# An antibody Fv against a bacterial ArsR-type protein

The starting design is an antibody Fv modelled on its target, a bacterial HTH arsR-type domain-containing protein. Its heavy chain lies mostly against the target's strands, while its light chain covers neighbouring helices and reaches the strands through CDR-L3.

Target: MFNELDPILNSPVRLAVMSILLTVKHAQFNDLLKETQTTQGNLSHQLKKLQEAGYVQIQKTFKNNYPLTIIHISETGKKAFEVYVENIKTYLHLNENNT

Starting design: VH: EVQLVQSGAEVKKPGSSVKVSCKASGGTFSNLDFSWVRQAPGQGLEWMGGILTKTDKTNYAQKFQGRVTITADESTSTAYMELSSLRSEDTAVYYCARIGDIPFGFLSWGQGTLVTVSS VL: NFMLTQPHSVSESPGKTVTISCTRSSGDIKLYLVYWYQQRPGSAPTTVIYRGDMRMSGVPDRFSGSIDSSSNSASLTISGLKTEDEADYYCQSYDNSSTDLVFGGGTKLTVL

Backbone model:
């Protein structure tokens, strides 16, 4: 039986962002842009979708008078990612069963 | 839609200070962040500094450090920029602008305030 | 700090296409968002492009923005030029290692 994949996380860029944030807890916008290899507009759009779902918080700040945009993973986002990982396992194992 | 309305034109003497206001409407003020940008006659846009209203954190352009103070007053929904030790080179139109959610760029602009420093 | 370099002026005929460049002196332009502002004579600036390539609400689709990593530049392209497009255009960006938000020097577009 195929479990439903969270449509917010079932996106290459959004999944990559969440995977990175699970490891580091928070990251600067430009580091996520470098790691995901997407466009400026696309990353901003995907982060807004994650924020609207409650999976990340976006913080503007000045550190030592330098402008920074920092993205934080939320507890809701962390739990949602864990559920997604469990659900995708059913898709990976079904290829073995179909043979 | 956020609208930004600035205070009227001012004529100042060298060595004095000016304080320009920027009243915001059409949004929740604590969710709005502001920058100030100036433009001397015939010249380009020059960033002066900004404020993040939720934390009152400010950031000032290196050129204006020590002369500019940017504040925000939630009770009046108004951001302020004060420039001290005025000189004739400070004659310019001063704009307030709303900083976008991600990242630091401007989404809406005030109408501008002409400050003339008479020598 | 870094600089954004724009041509001082460009001109083109109505109905044609113009491209205004914005070259970043240091740091990878792809990593720091670029905005474009239009300023008609005697008016306040308005935002036309945000986040490199996104049009603000109400901006005609003949305005487009792009990023070229190989030349470390952003471009504003205006097709189907109209006389009302005659204005000054500024690019703007930021850096996590400098204090300033930085404008380009501005480009005066003349529509002949």
């Amino acid at each position: 039986m195929f479990n439903e994949l969270d449509p917010i996380l079932n996106s290459p860029v959004r999944l990559a962002v969440m995977s990175i944030l699970l490891t580091v807890k928070h990251a600067q916008f430009n580091d996520l842009l470098k790691e995901t290899q997407t466009t400026q507009g696309n990353l901003s759009h995907q982060l807004k979708k994650l924020q609207e779902a409650g999976y990340v918080q976006i913080q503007k700040t000045f550190k030592n008078n330098y402008p920074l945009t920092i993205i934080h993973i939320s507890e809701t986002g962390k739990k949602a990612f864990e559920v997604y990982v469990e659900n995708i396992k059913t898709y990976l194992h079904l290829n073995e069963n179909n043979t | 839609e956020v609208q930004l309305v600035q205070s009227g034109a001012e004529v100042k003497k060298p060595g004095s200070s000016v304080k320009v206001s920027c009243k915001a409407s059409g949004g929740t003020f604590s969710n709005l962040d502001f920058s100030w940008v100036r433009q001397a006659p015939g010249q380009g846009l020059e960033w002066m500094g900004g404020i993040l209203t939720k934390t009152d954190k400010t950031n000032y352009a290196q050129k204006f450090q020590g002369r500019v103070t940017i504040t925000a007053d939630e009770s009046t929904s108004t951001a302020y920029m004060e420039l001290s030790s005025l000189r004739s080179e400070d004659t310019a139109v001063y704009y307030c602008a709303r900083i976008g959610d991600i990242p630091f760029g401007f989404l809406s602009w005030g109408q501008g305030t002409l400050v003339t420093v008479s020598s | 700090n870094f600089m954004l370099t724009q041509p001082h002026s460009v001109s083109e005929s109505p109905g044609k296409t113009v491209t205004i460049s914005c070259t970043r002196s240091s740091g990878d332009i792809k990593l720091y968002l670029v905005y474009w502002y239009q300023q008609r004579p005697g008016s306040a600036p308005t935002t036309v492009i945000y986040r490199g390539d996104m049009r603000m609400s109400g901006v005609p689709d003949r305005f487009s923005g792009s990023i070229d990593s190989s030349s470390n530049s952003a471009s504003l392209t205006i097709s189907g030029l109209k006389t009302e497009d005659e204005a000054d255009y500024y690019c703007q960006s930021y850096d996590n290692s400098s204090t300033d938000l930085v404008f380009g020097g501005g480009t005066k577009l003349t529509v002949l």

Numbering runs sequentially along each chain, without an antibody scheme. Heavy-chain Asp33 and Asp101 form salt bridges with target Lys60 and Lys48, respectively, and the backbone of CDR-L1 hydrogen-bonds to target Gln40.

All structures and all effects of sequence changes are computed predictions, not measurements. Each round changes the reference, meaning the best design so far, and only swaps that improve on it are carried forward.

## Light-chain Leu31 to Lys and Asp95 to Val

Light-chain Leu31 rests against target Leu33 and Lys34, while Asp95 grazes target Pro67. Is predicted binding lost with lysine and valine in their places?

Yes, it declines. Neither new residue can be placed reliably, so the contacts offer no explanation.

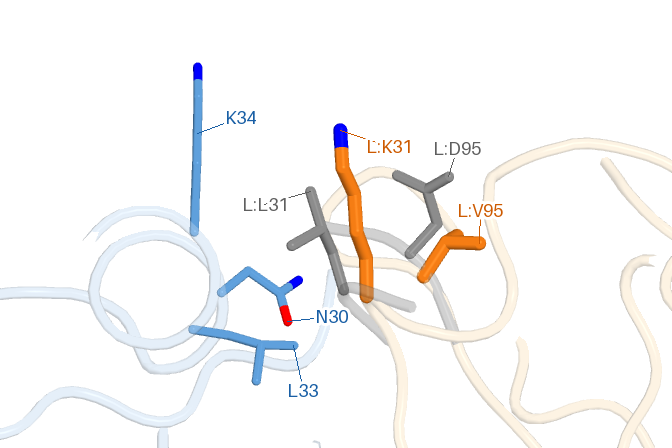
Light-chain Leu31 to Lys and Asp95 to Val, with old side chains gray, new ones orange, and target Asn30, Leu33 and Lys34 blue. In every panel, a dashed line is a polar contact in that particular model; the text goes by what most predictions agree on, which may be fewer bonds.

## Heavy-chain Pro103 to Gly

Heavy-chain Pro103, in CDR-H3, leans on target Phe29. How does a glycine variant fare against the reference?

It fares far better in the prediction and becomes the reference. The Gly103 backbone hydrogen-bonds to target Thr69, and other heavy-chain residues gain packing against target Lys48 and Lys60. Glycine has the flexibility and backbone NH that proline lacks, which probably lets the loop settle closer.

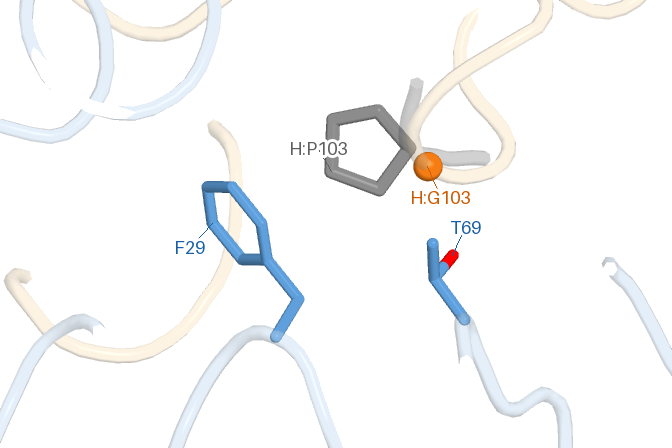
Heavy-chain Pro103 to Gly, with target Phe29 and Thr69.

## Light-chain Tyr94 to Phe and Ser97 to Gly

In CDR-L3, Tyr94 lies against target Pro67 and Ser97 brushes target Tyr66. Would a variant with phenylalanine and glycine be expected to bind less well?

No, about as well. Both new residues only skim those partners, and light-chain Ile67 loses contact with target Gln40. Neither hydroxyl appears essential.

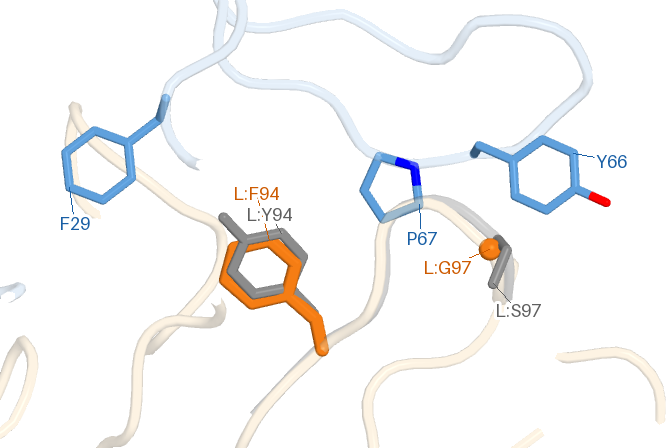
Light-chain Tyr94 to Phe and Ser97 to Gly, with target Phe29, Tyr66 and Pro67.

## Light-chain Gly52 to Ala

Light-chain Gly52, in CDR-L2, hydrogen-bonds through its backbone to target Gln40. Is modelled binding lost with alanine?

No, it is preserved. Ala52 trades the bond for packing against the same glutamine, which may offset some packing lost elsewhere on target Gln40 and Lys60.

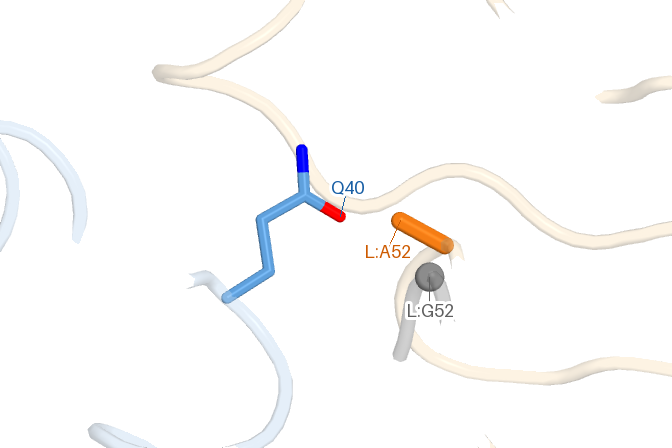
Light-chain Gly52 to Ala, with target Gln40.

## Light-chain Ser97 to Phe

Light-chain Ser97 has only glancing contact with target Tyr66. How does the much larger phenylalanine fare?

It is predicted to fare about equally. The ring hardly engages that tyrosine either, suggesting a peripheral position where size matters little.

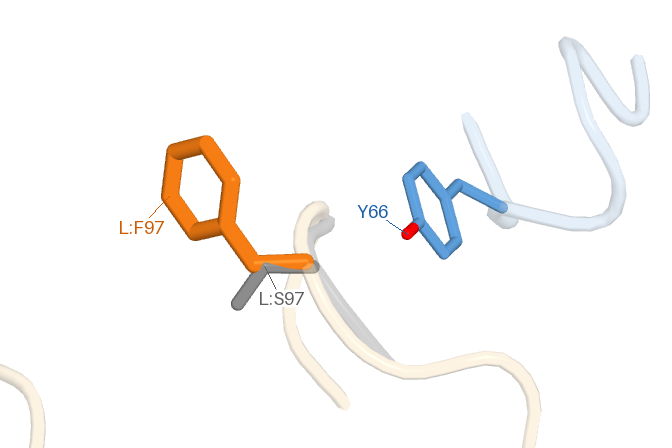
Light-chain Ser97 to Phe, with target Tyr66.

## Heavy-chain Ile99 to Asn and light-chain Met56 to Pro

Ile99, in CDR-H3, presses on target Lys60, while Met56, in CDR-L2, has no lasting target contact. Would asparagine and proline weaken predicted binding?

No, they improve it, and both join the reference. Asn99 scarcely reaches target Lys60, and heavy-chain Asp33 loses its packing there, but the heavy-chain Gly103 backbone gains a hydrogen bond to that lysine. Light-chain Pro56 makes no steady contact. A better-seated CDR-H3 is plausible, though neither swap can be credited alone.

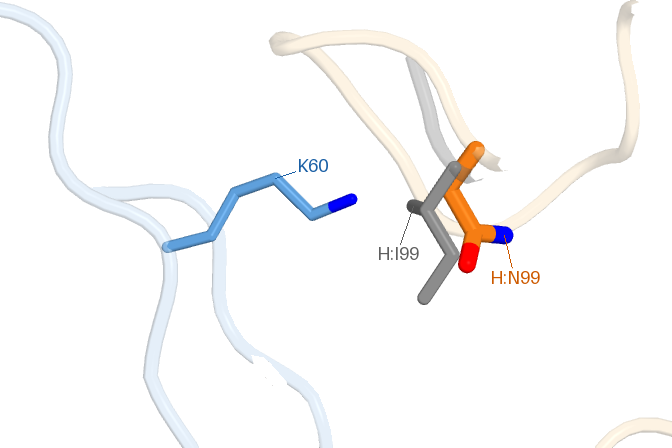
Heavy-chain Ile99 to Asn, with target Lys60.

## Heavy-chain Asp101 to Trp

Asp101, in CDR-H3, lies against target Lys48 and forms a salt bridge with it. Is binding expected to suffer with tryptophan?

Yes, it is predicted to decline. Trp101 spreads over target Leu47, Lys48, Gln51 and Ile58, while heavy-chain Ile102 exchanges target Ser44 and Ile58 for Thr69. The broader packing apparently cannot repay the lost charge pair.

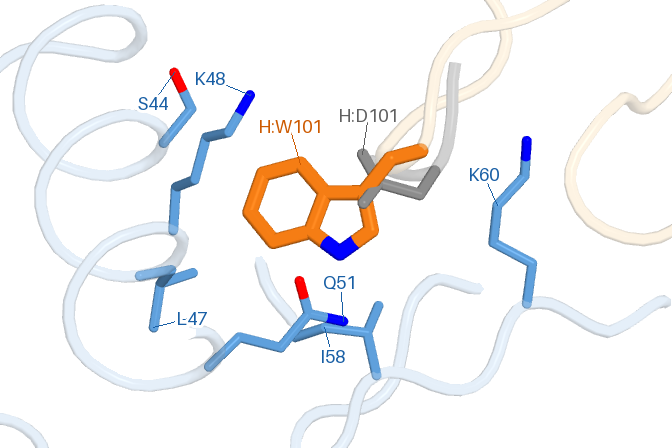
Heavy-chain Asp101 to Trp, with target Leu47, Lys48, Gln51 and Ile58 among the residues drawn.

## Heavy-chain Asp101 to Leu

The reference still pairs heavy-chain Asp101 with target Lys48. How does leucine fare here?

Far worse, by the prediction. Leu101 packs only against target Ile58, and light-chain Arg51 now sits near the like-charged target Lys48. Both replacements remove the salt bridge, and leucine may cost more because it offers less packing in return and leaves two positive charges close together.

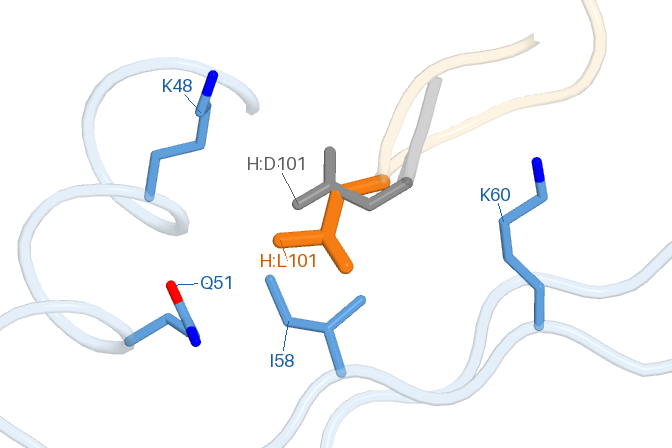
Heavy-chain Asp101 to Leu, with target Lys48, Gln51, Ile58 and Lys60.

## Heavy-chain Gly50 to Arg

Gly50, in CDR-H2, just reaches target Phe62. Would an arginine variant bind less well than the reference?

Yes, it is predicted to. Arg50 contacts target Phe62 and Pro67, but heavy-chain Phe104 loses the former and light-chain Tyr94 the latter. Despite some gains nearby, the long side chain seems to displace useful packing.

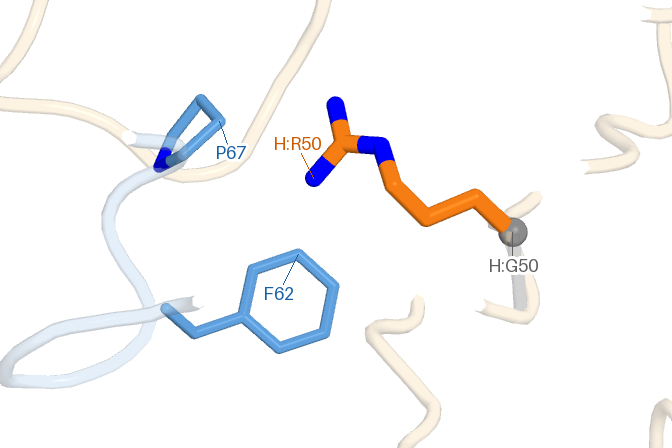
Heavy-chain Gly50 to Arg, with target Phe62 and Pro67.

## Heavy-chain Phe104 to Met

Phe104, in CDR-H3, nestles among target Lys60, Phe62, Pro67 and Leu68. Is computed binding lost with methionine?

Yes, it falls. Met104 keeps only target Phe62 and Pro67, and heavy-chain Asn59 and light-chain Tyr94 also lose packing. A broad, rigid ring probably fills this site better than a slim, flexible chain.

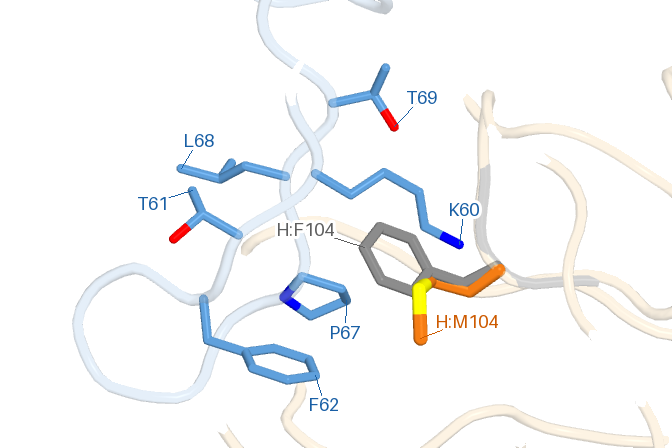
Heavy-chain Phe104 to Met, with target residues including Lys60, Phe62, Pro67 and Leu68.

## Light-chain Ile29 to Thr and Asp95 to Glu

Light-chain Ile29 makes a backbone hydrogen bond to target Gln40, and Asp95 lightly touches target Pro67. How do threonine and glutamate compare?

They come out about equal in the prediction. Both contacts persist, which fits with a backbone bond depending little on its side chain.

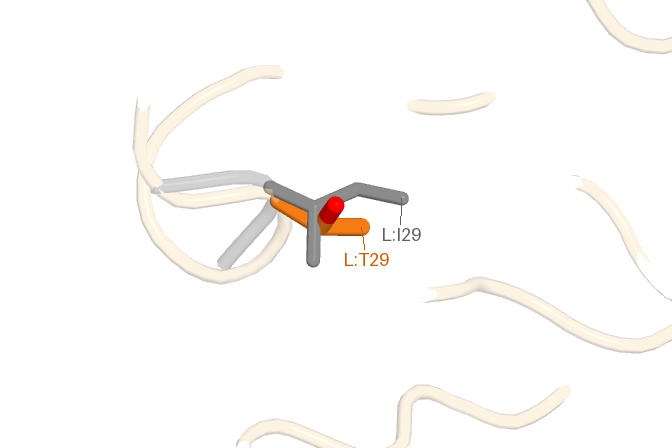
Light-chain Ile29 to Thr, with no target residue near enough to draw.

## Light-chain Leu31 to Ser and Asn96 to Asp

Light-chain Leu31 covers target Leu33 and Lys34. Asn96, in CDR-L3, hydrogen-bonds to target Gln28 and Asn30 and rests on target Leu68. Would a variant with serine and aspartate bind less well?

Yes, far less well, as modelled. Ser31 hardly reaches the helix, and Asp96 keeps its packing but loses the hydrogen bonds, although light-chain Tyr32 gains one to target Asn30. Lost hydrophobic cover, lost polar bonds or both could be responsible.

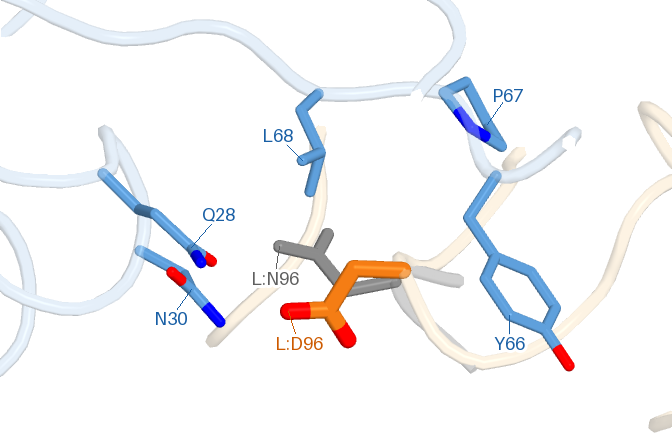
Light-chain Asn96 to Asp, with target Gln28, Asn30, Tyr66, Pro67 and Leu68.

## Light-chain Leu33 to Val

Light-chain Leu33, in CDR-L1, sits against target Phe29 and Gln40. Does valine cost predicted binding?

Yes, it does. Val33 reaches only the phenylalanine. Backbone bonds from light-chain Gly52 to target Gln40 and from heavy-chain Gly103 to target Thr69 also disappear, so leucine's extra length may help seat both chains.

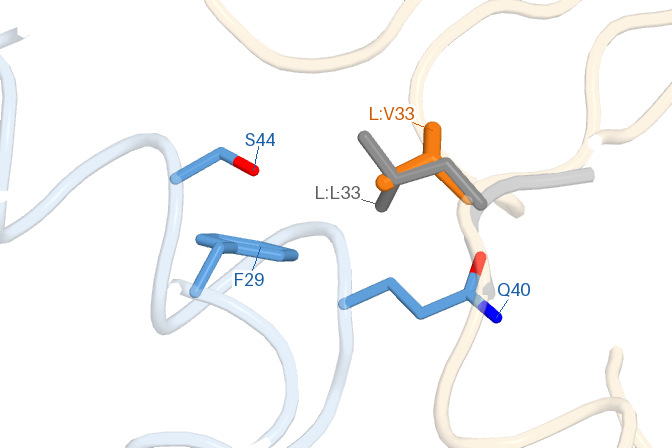
Light-chain Leu33 to Val, with target Phe29, Gln40 and Ser44.

## Heavy-chain Gly100 to Asp

Gly100, in CDR-H3, hydrogen-bonds through its backbone to target Lys60. How does the aspartate variant fare?

It is predicted to fare better and becomes the reference. Asp100 keeps that bond, while the backbone bond to target Thr69 passes from heavy-chain Gly103 to Ile102. No new salt bridge appears, so the benefit may be indirect, through loop shape or general attraction to the target's lysines.

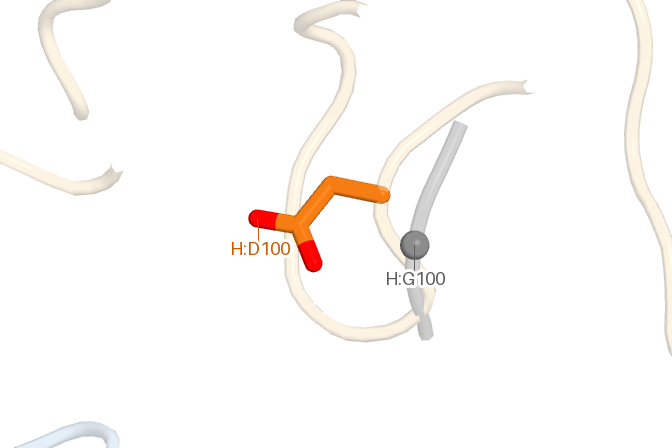
Heavy-chain Gly100 to Asp, with no target residue drawn.

## Light-chain Leu31 to Tyr

Light-chain Leu31 still lies on target Leu33 and Lys34. Would a tyrosine variant be expected to bind less well?

No, about as well, so the reference stands. Tyr31 covers the same residues, suggesting that a ring can supply the packing that leucine does.

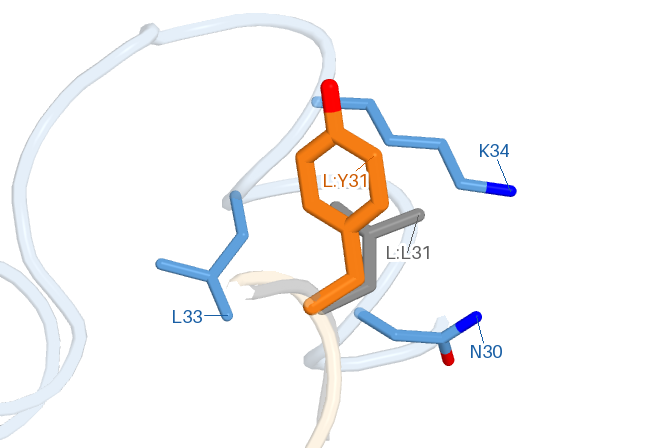
Light-chain Leu31 to Tyr, with target Asn30, Leu33 and Lys34.

## What this target wants from a binder

The best design combines heavy-chain Ile99 to Asn, Gly100 to Asp and Pro103 to Gly with light-chain Met56 to Pro. It ranks far above the start, and its interface is predicted with confidence.

Final design: VH: EVQLVQSGAEVKKPGSSVKVSCKASGGTFSNLDFSWVRQAPGQGLEWMGGILTKTDKTNYAQKFQGRVTITADESTSTAYMELSSLRSEDTAVYYCARNDDIGFGFLSWGQGTLVTVSS VL: NFMLTQPHSVSESPGKTVTISCTRSSGDIKLYLVYWYQQRPGSAPTTVIYRGDMRPSGVPDRFSGSIDSSSNSASLTISGLKTEDEADYYCQSYDNSSTDLVFGGGTKLTVL

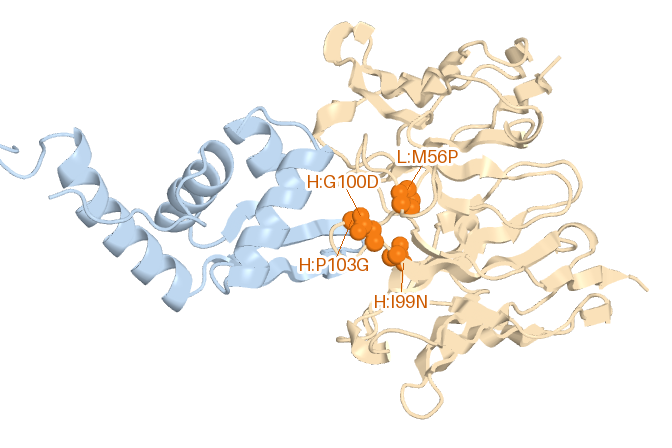
The final complex, with the target pale blue, the binder pale orange and side chains that differ from the start as orange spheres.

In the heavy chain, the predictions favor a CDR-H3 whose backbone can hydrogen-bond to target Lys60 and Thr69, with glycine at 103 and aspartate at 100. They favor Asp101 opposite target Lys48 and the ring of Phe104 against the target's strands. Heavy-chain Asp33 and Ile102 supply a further salt bridge and hydrophobic packing, though neither is varied.

In the light chain, they favor leucine's reach at 33, amid the backbone bonds to target Gln40. A large packing residue at 31 and a neutral amide at 96 also look preferable, although the evidence comes from paired swaps. Position 97 tolerates both small and large residues.

The predictions argue against trading the salt bridge with target Lys48 for hydrophobic bulk, crowding heavy-chain position 50, stiffening heavy-chain position 103 with proline, or trimming side chains that already fit, such as heavy-chain Phe104 and light-chain Leu33.